Editing a nanobody against a purple acid phosphatase N-terminal domain-containing protein

The starting design was a nanobody whose three binding loops (CDRs) lay across strands and loops of a purple acid phosphatase N-terminal domain-containing protein from Paenibacillus. Every structure and binding effect described here was predicted by computation, not measured.

Target sequence: MAKDDYGNYVKSEVYKFTTLSLSEPLIITGVQAYSTGTTFTKFEWSTNHNATSALYFGVDPLNLDQTAITVEDGGTLHLAYADQLTPGTTYYYQVVAKDDYGNYVKSEVYKFTTLTENK

Starting nanobody: EVQLVESGGGLVQPGGSLRLSCAASGRTFRYQSAGWYRQAPGKGRELVAGIDQLGIRTGYADSVKGRFTISRDNAKNTLYLQMNSLRPEDTAVYYCAFGVQSIGSGRPRSAKYWGQGTLVTVSS

Computed backbone of the complex, before any changes:
């Protein structure tokens, strides 16, 4: 068995057949929230090559327990939104991305604050 | 345009198992968070289980934790719910849904796309 057990919880030799993108790392850039209202926000980010991604968010930066609704993904431009947010509230968010070569990366954690309502 | 077709419902005895499937059409299946919801007679629709578009993060209603498992196969555009140790209170119409904002914790959220539903009846 020529399996390398030092491979950080790799469970099978089949994992060794995955061609990791060692020549082209996956990079997330341009992560931002925009058009943020009282209960709604949009998000955008980019990747250096085609990727599937997700945006997680929540009020606790150590427990991003919600997932934004993706509008555009699979290429290099990525768009999402969240609604039914609480007014006047700071949310934290992070992007994760995966490509067809097995690369999996996470962005930094960012934040946005919804507008308050006078009602 | 997304079309969702559930299958795998039916009559099962308490303690039994069923596997629900949801076949999705449309180009955005692999980019959407997905979930299973259920609606028992006279009750509101509740989130049962959710899974993100990467297939990595999952969440479950407390009433089904340890008994139900959500999964997805993006190559087949298919969402699954394995339901084990079924109880009479699991009797409901089960709906698959895509475009789910919340997965498995906190309050259920509206989804953008819904199937027609498949009936699961758990009784002797």

Numbering runs sequentially along each chain, without an antibody scheme. In CDR1, Tyr31 and Gln32 met the target between Thr70 and Gly74. CDR2 covered a patch including target Ser53, Tyr56, Val96, Lys98 and Tyr104, while Gln101 of CDR3 hydrogen-bonded to the backbone of target Thr67 and Asp83.

The first step, p.Ser102Val, changed a CDR3 serine that grazed target Asp65, Gln66 and Thr67. Predicted affinity held about level, and the edit was dropped. Valine brushed the same residues, and although the binder's Ile103 gained contact with Gln66, this polar edge seemed to offer little to a greasy side chain.

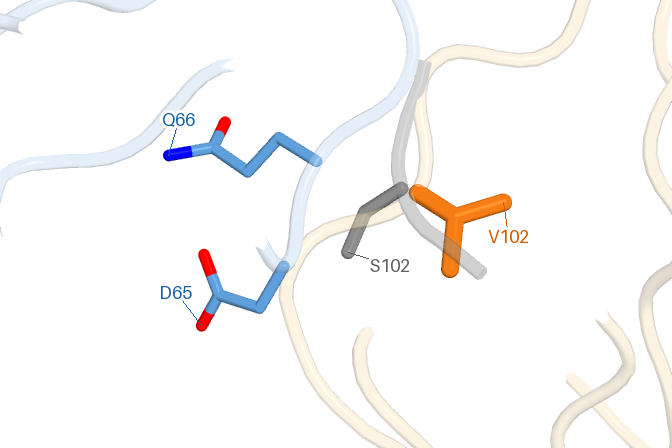
The p.Ser102Val edit near target Asp65 and Gln66, with the old side chain gray, the new one orange and target residues blue. These views use one predicted model apiece and draw its polar contacts as dashes; only those that persist from model to model count as bonds in the text.

Next, p.Ser105Ile replaced a CDR3 serine that only skimmed target Asp65. The design ranked about the same, so the start remained the current lead. Isoleucine found no lasting contact, probably leaving its extra surface unused.

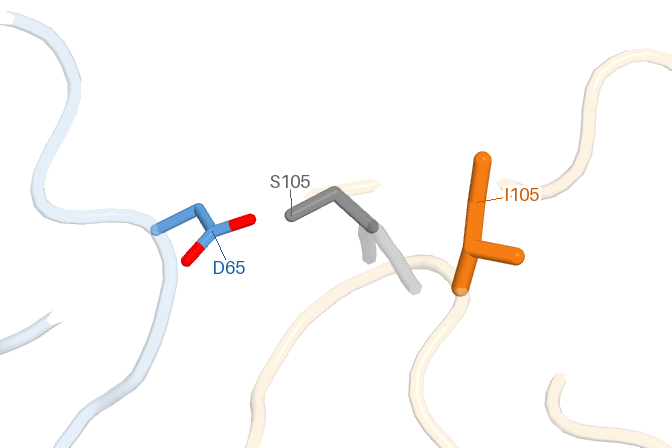
The p.Ser105Ile edit beside target Asp65.

Step three combined p.Tyr31Phe and p.Gln53His. Tyr31 had rested against target Asp73 and Gly74, while Gln53 in CDR2 touched Ser53 and Ala54 and hydrogen-bonded to Thr70 and the Ser53 backbone. The pair made a poorer predicted binder and was discarded. Phenylalanine touched only Asp73. Histidine kept the backbone bond but traded the Thr70 bond for one to Asp73. This step alone could not show which edit was responsible.

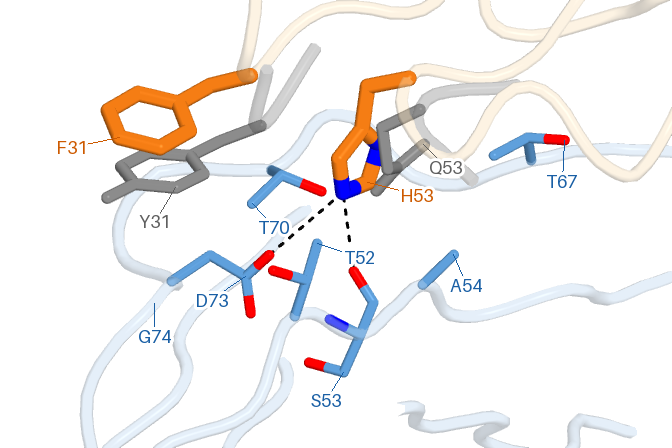
The p.Tyr31Phe and p.Gln53His edits with target Ser53, Ala54, Thr70, Asp73 and Gly74.

With p.Ser102Phe, the serine beside target Asp65, Gln66 and Thr67 became a large aromatic. Predicted binding was essentially unchanged, and serine stayed. Like valine, the ring merely grazed those residues, suggesting there was no pocket to fill.

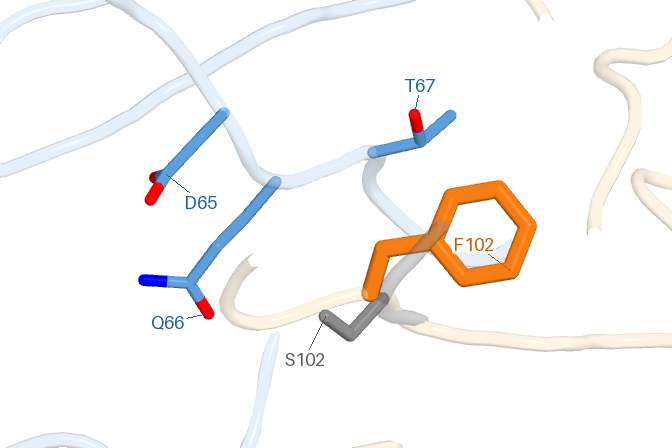
The p.Ser102Phe edit near target Asp65, Gln66 and Thr67.

Then p.Tyr31Phe was tried alone, removing the hydroxyl from the ring that lay against target Asp73 and Gly74. Predicted affinity rose, and this became the current lead. The ring now lay along Thr70, Glu72 and Asp73, though the binder's Gln101 lost contact with target Phe57. Without a hydroxyl to keep solvated, the ring may have settled more easily against the strand. The result also pointed to His53 as the liability in the earlier pair.

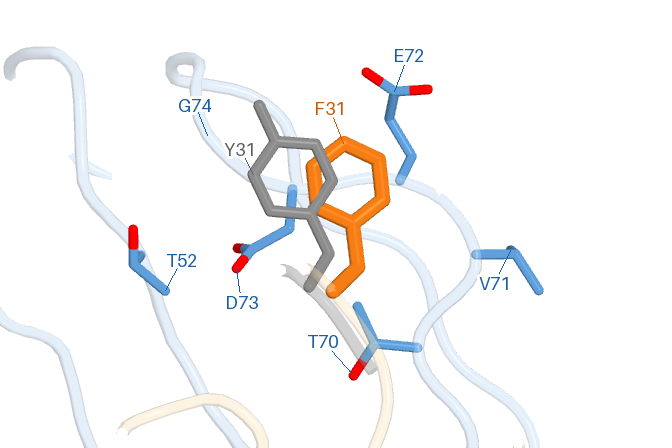
The p.Tyr31Phe edit along target Thr70 to Gly74.

In CDR3, p.Val100Ile enlarged a residue that lightly touched target Thr67. The design ranked higher and took over as the current lead. Isoleucine also brushed Ile69, and the binder's Phe31 gained contact with Val71. The extra carbon plausibly improved the hydrophobic fit, though its own contacts were light.

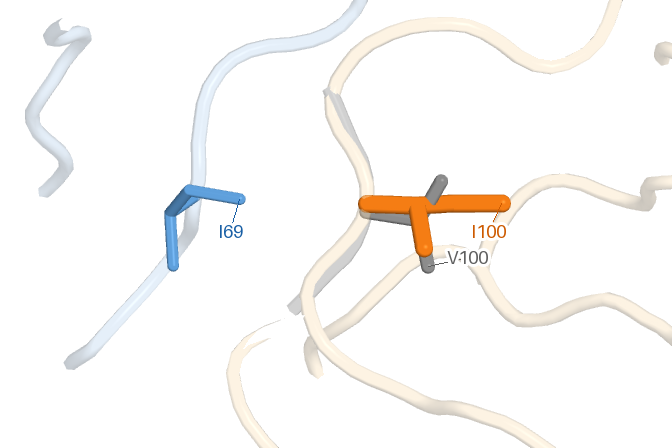
The p.Val100Ile edit beside target Ile69.

The following step, p.Ile100Ser, put a small polar residue where isoleucine had brushed target Thr67 and Ile69. It was predicted to bind more weakly, so isoleucine stayed. Serine no longer reached Ile69, and Phe31 lost target Glu72, although the binder's Ile103 gained Thr67. All three residues tried at position 100 fit a preference for nonpolar bulk.

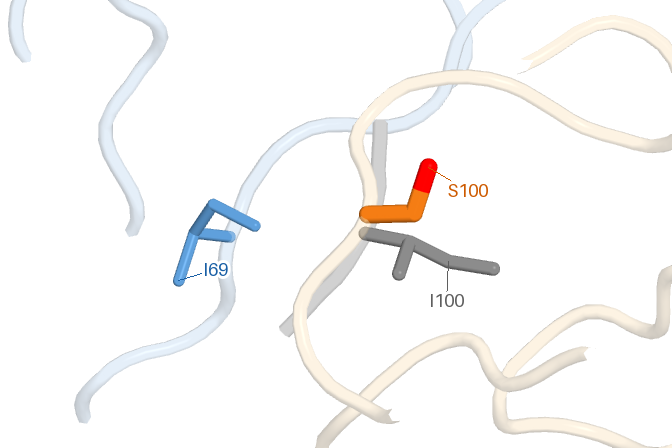
The p.Ile100Ser edit beside target Ile69.

Step eight paired p.Phe31Asn with p.Arg57Leu. Phe31 had covered target Thr70 through Asp73, and Arg57 in CDR2 had leaned on Tyr56 and hydrogen-bonded to the Leu64 backbone. Predicted affinity fell sharply, and neither edit was kept. Asparagine bonded to Thr70 and the Val71 backbone but lacked the ring's broad contact. Leucine still met Tyr56 but could not bond to Leu64. Either loss could have mattered.

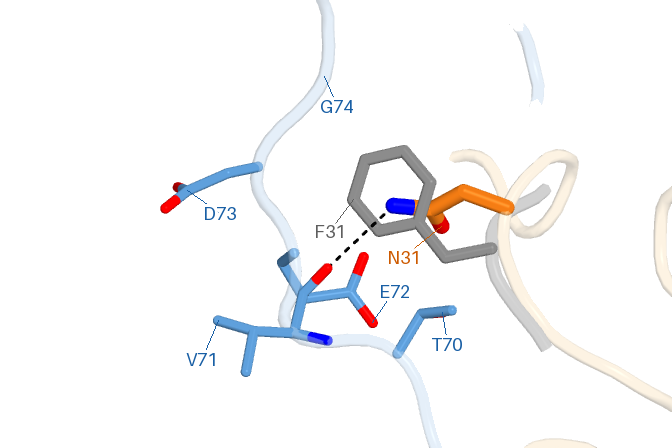
The p.Phe31Asn edit along target Thr70 to Gly74.

The edit p.Lys112Tyr replaced a CDR3 lysine that lay against target Tyr81 and formed a salt bridge with Asp83. This was a far poorer predicted binder and was set aside. Tyrosine made no stable contact with the target, probably because a rigid, neutral ring could not mimic a flexible chain with a positive tip.

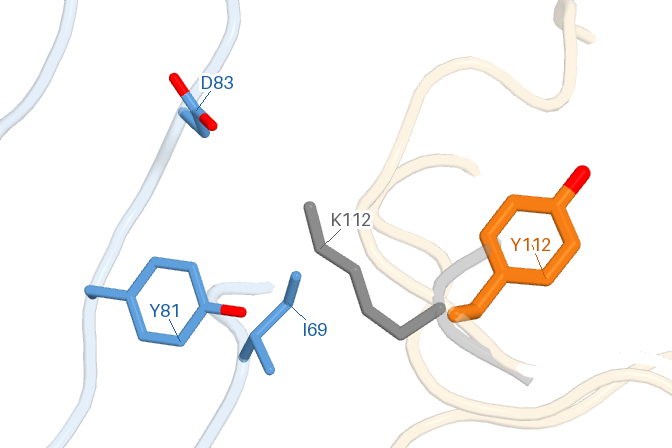
The p.Lys112Tyr edit near target Ile69, Tyr81 and Asp83.

Next came p.Phe31Leu with p.Gly99Arg, changing the ring over target Thr70 through Asp73 and a CDR3 glycine that just reached Ile69. The design ranked much lower, leaving the current lead in place. Leucine touched only Thr70 and Asp73. Arginine pressed against Ile69, while the binder's Lys112 lost both Tyr81 and Asp83. Crowding by arginine or reduced coverage by leucine could each explain the drop.

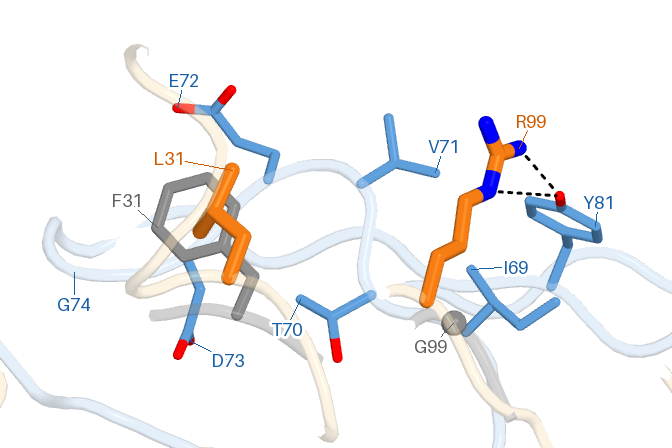
The p.Phe31Leu and p.Gly99Arg edits with target Ile69 to Gly74 and Tyr81.

Step eleven brought p.Gln32Asn and p.Gly55Glu. Gln32 had touched target Ile69 and hydrogen-bonded to the Thr70 backbone, while Gly55 in CDR2 had no regular partner. The pair was predicted to bind more tightly, and both edits were carried forward. Asparagine kept the bond and nestled against Thr70, whereas glutamate stayed clear of the target. The binder's Leu54 gained Val96, and Gln53 lost its Thr70 bond. The shorter amide may have fitted better, but neither edit was tested alone.

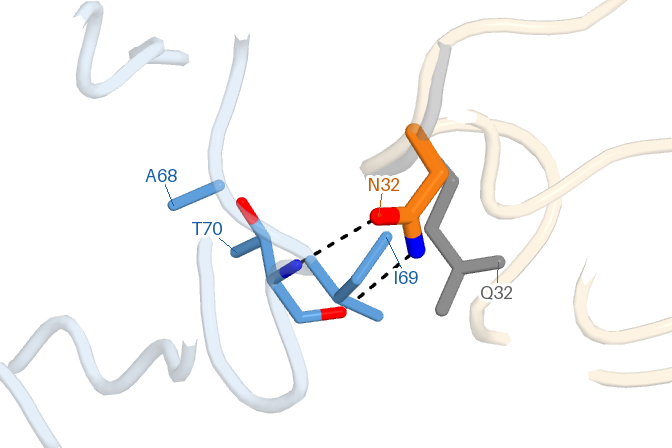
The p.Gln32Asn edit near target Ala68, Ile69 and Thr70.

On that design, p.Phe31Ser removed the ring lying on target Thr70, Glu72 and Asp73. Predicted affinity dropped steeply, and phenylalanine was retained. Serine kept the backbone hydrogen bond and contact with Thr70 but reached no farther, and Lys112 again lost its partners. As a single edit, this was good evidence that the ring's broad surface mattered.

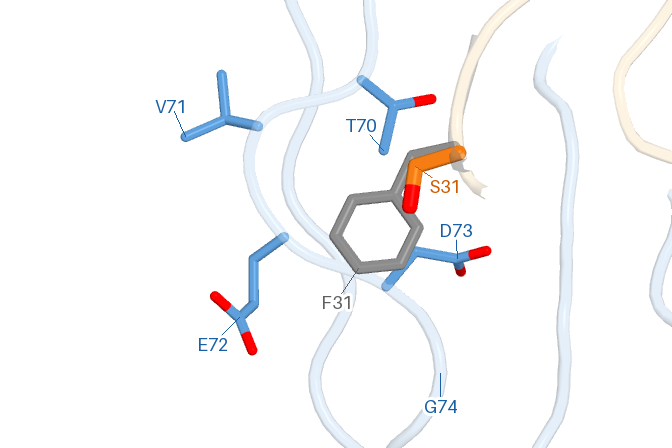
The p.Phe31Ser edit along target Thr70 to Gly74.

In CDR2, p.Asp52Asn neutralized an aspartate that hydrogen-bonded to target Tyr56. The design ranked far lower and was not kept. The bond survived, and the only contact lost was between the binder's Leu54 and target Val96, which hardly explains so large a fall. A charged carboxylate may accept the tyrosine's hydrogen bond more strongly.

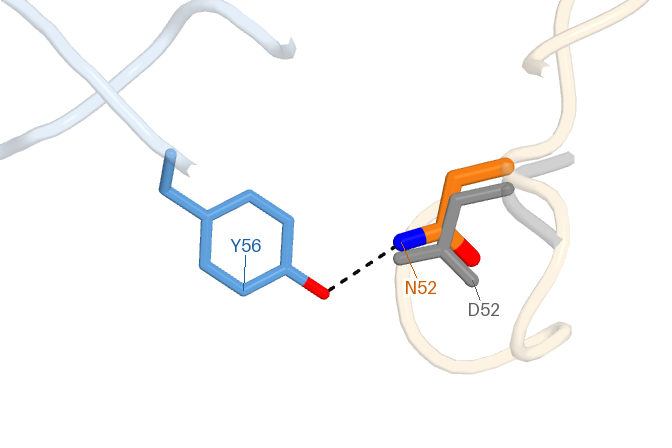
The p.Asp52Asn edit beside target Tyr56.

The edit p.Asn32His put a ring in place of the amide bonded to the target's Thr70 backbone. This variant was predicted to bind much more weakly, so asparagine stayed. Histidine touched Thr70 without the bond, Phe31 shifted from Thr70 and Glu72 toward Gly74, and the binder's Arg27 lost a salt bridge with Glu72. Both glutamine and asparagine had made the backbone bond, which may help position CDR1.

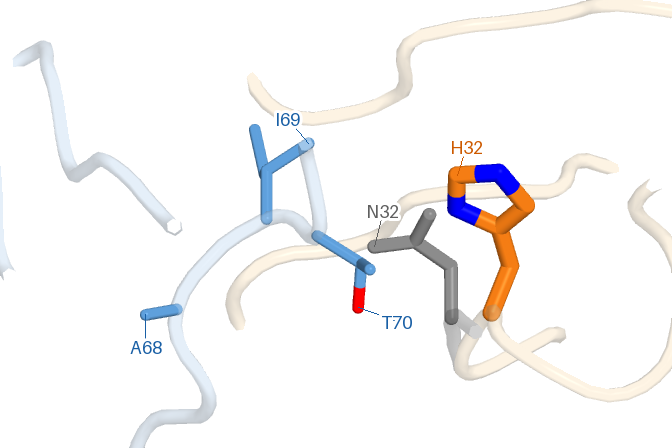
The p.Asn32His edit near target Ala68, Ile69 and Thr70.

Step fifteen joined p.Ser33Gly and p.Leu54Met. Ser33 in CDR1 had skimmed target Thr67. Leu54 sat among Thr52, Ser53, Ala54, Val96 and Lys98, with a backbone bond to Lys98. Predicted affinity fell a long way, and both were dropped. Glycine lost touch with the target. Methionine kept the bond and traded Ala54 for Ala97 and Tyr104, while Phe31 lost its backbone bond to Thr70. Both replacements add flexibility, which may have loosened the loops.

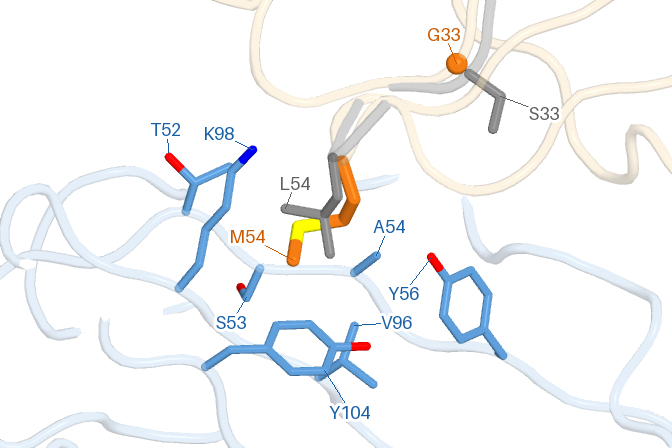
The p.Leu54Met and p.Ser33Gly edits with target Thr52, Ser53, Ala54, Val96, Lys98 and Tyr104.

Then came p.Gln53Asn with p.Arg109Ser. Gln53 had touched target Ala54 and bonded to the Ser53 backbone, and Arg109 in CDR3 had bonded to Gln66. The result was a better predicted binder and became the current lead. Asparagine kept only the Ser53 bond, serine left the interface, and Phe31 lost its backbone bond to Thr70. However, the binder's Arg107 now formed a salt bridge with Asp65 and lay against Gln66. That may explain the gain, though neither edit can be credited alone.

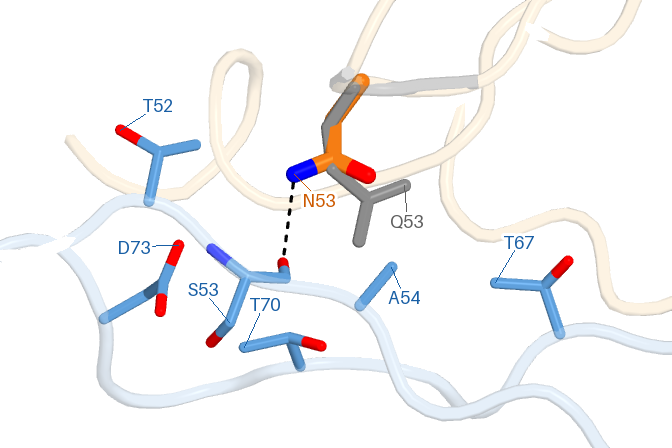
The p.Gln53Asn edit near target Thr52, Ser53, Ala54 and Thr70.

This design was the best overall, ranking far above the start with a confidently predicted interface. It carried p.Tyr31Phe, p.Gln32Asn, p.Gln53Asn, p.Gly55Glu, p.Val100Ile and p.Arg109Ser.

Final nanobody: EVQLVESGGGLVQPGGSLRLSCAASGRTFRFNSAGWYRQAPGKGRELVAGIDNLEIRTGYADSVKGRFTISRDNAKNTLYLQMNSLRPEDTAVYYCAFGIQSIGSGRPSSAKYWGQGTLVTVSS

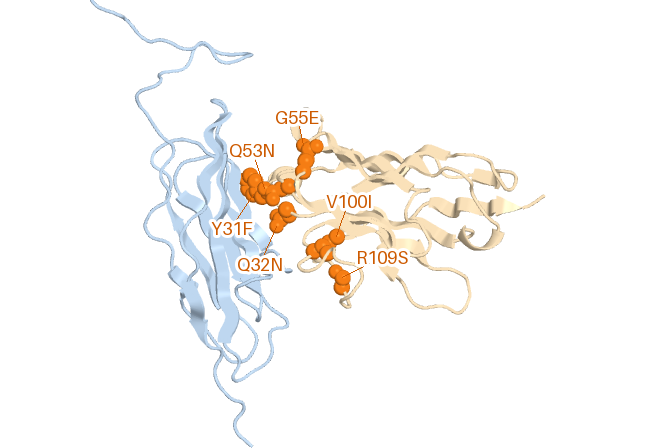
The whole final complex, with the target pale blue, the binder pale orange and side chains that differ from the start as orange spheres.

Against this target, the predictions favor phenylalanine at binder position 31 to cover target Thr70 through Asp73, an amide at 32 to bond to the Thr70 backbone, and isoleucine at 100 near Ile69. In CDR2, they favor aspartate at 52 facing Tyr56. The best design also had an amide at 53 bonded to target Ser53, leucine at 54 against Val96 and Lys98, and arginine at 57 reaching Leu64, though these were changed only in pairs. Gln101 kept its bonds to the target backbone, and positive side chains at 27, 107 and 112 met target Glu72, Asp65 and Asp83, with only Lys112 tested directly. The predictions argue against serine at 31 or 100, histidine at 32 and probably 53, and removing the charge at 52 or 112. Hydrophobic side chains at 102 or 105 brought no predicted gain.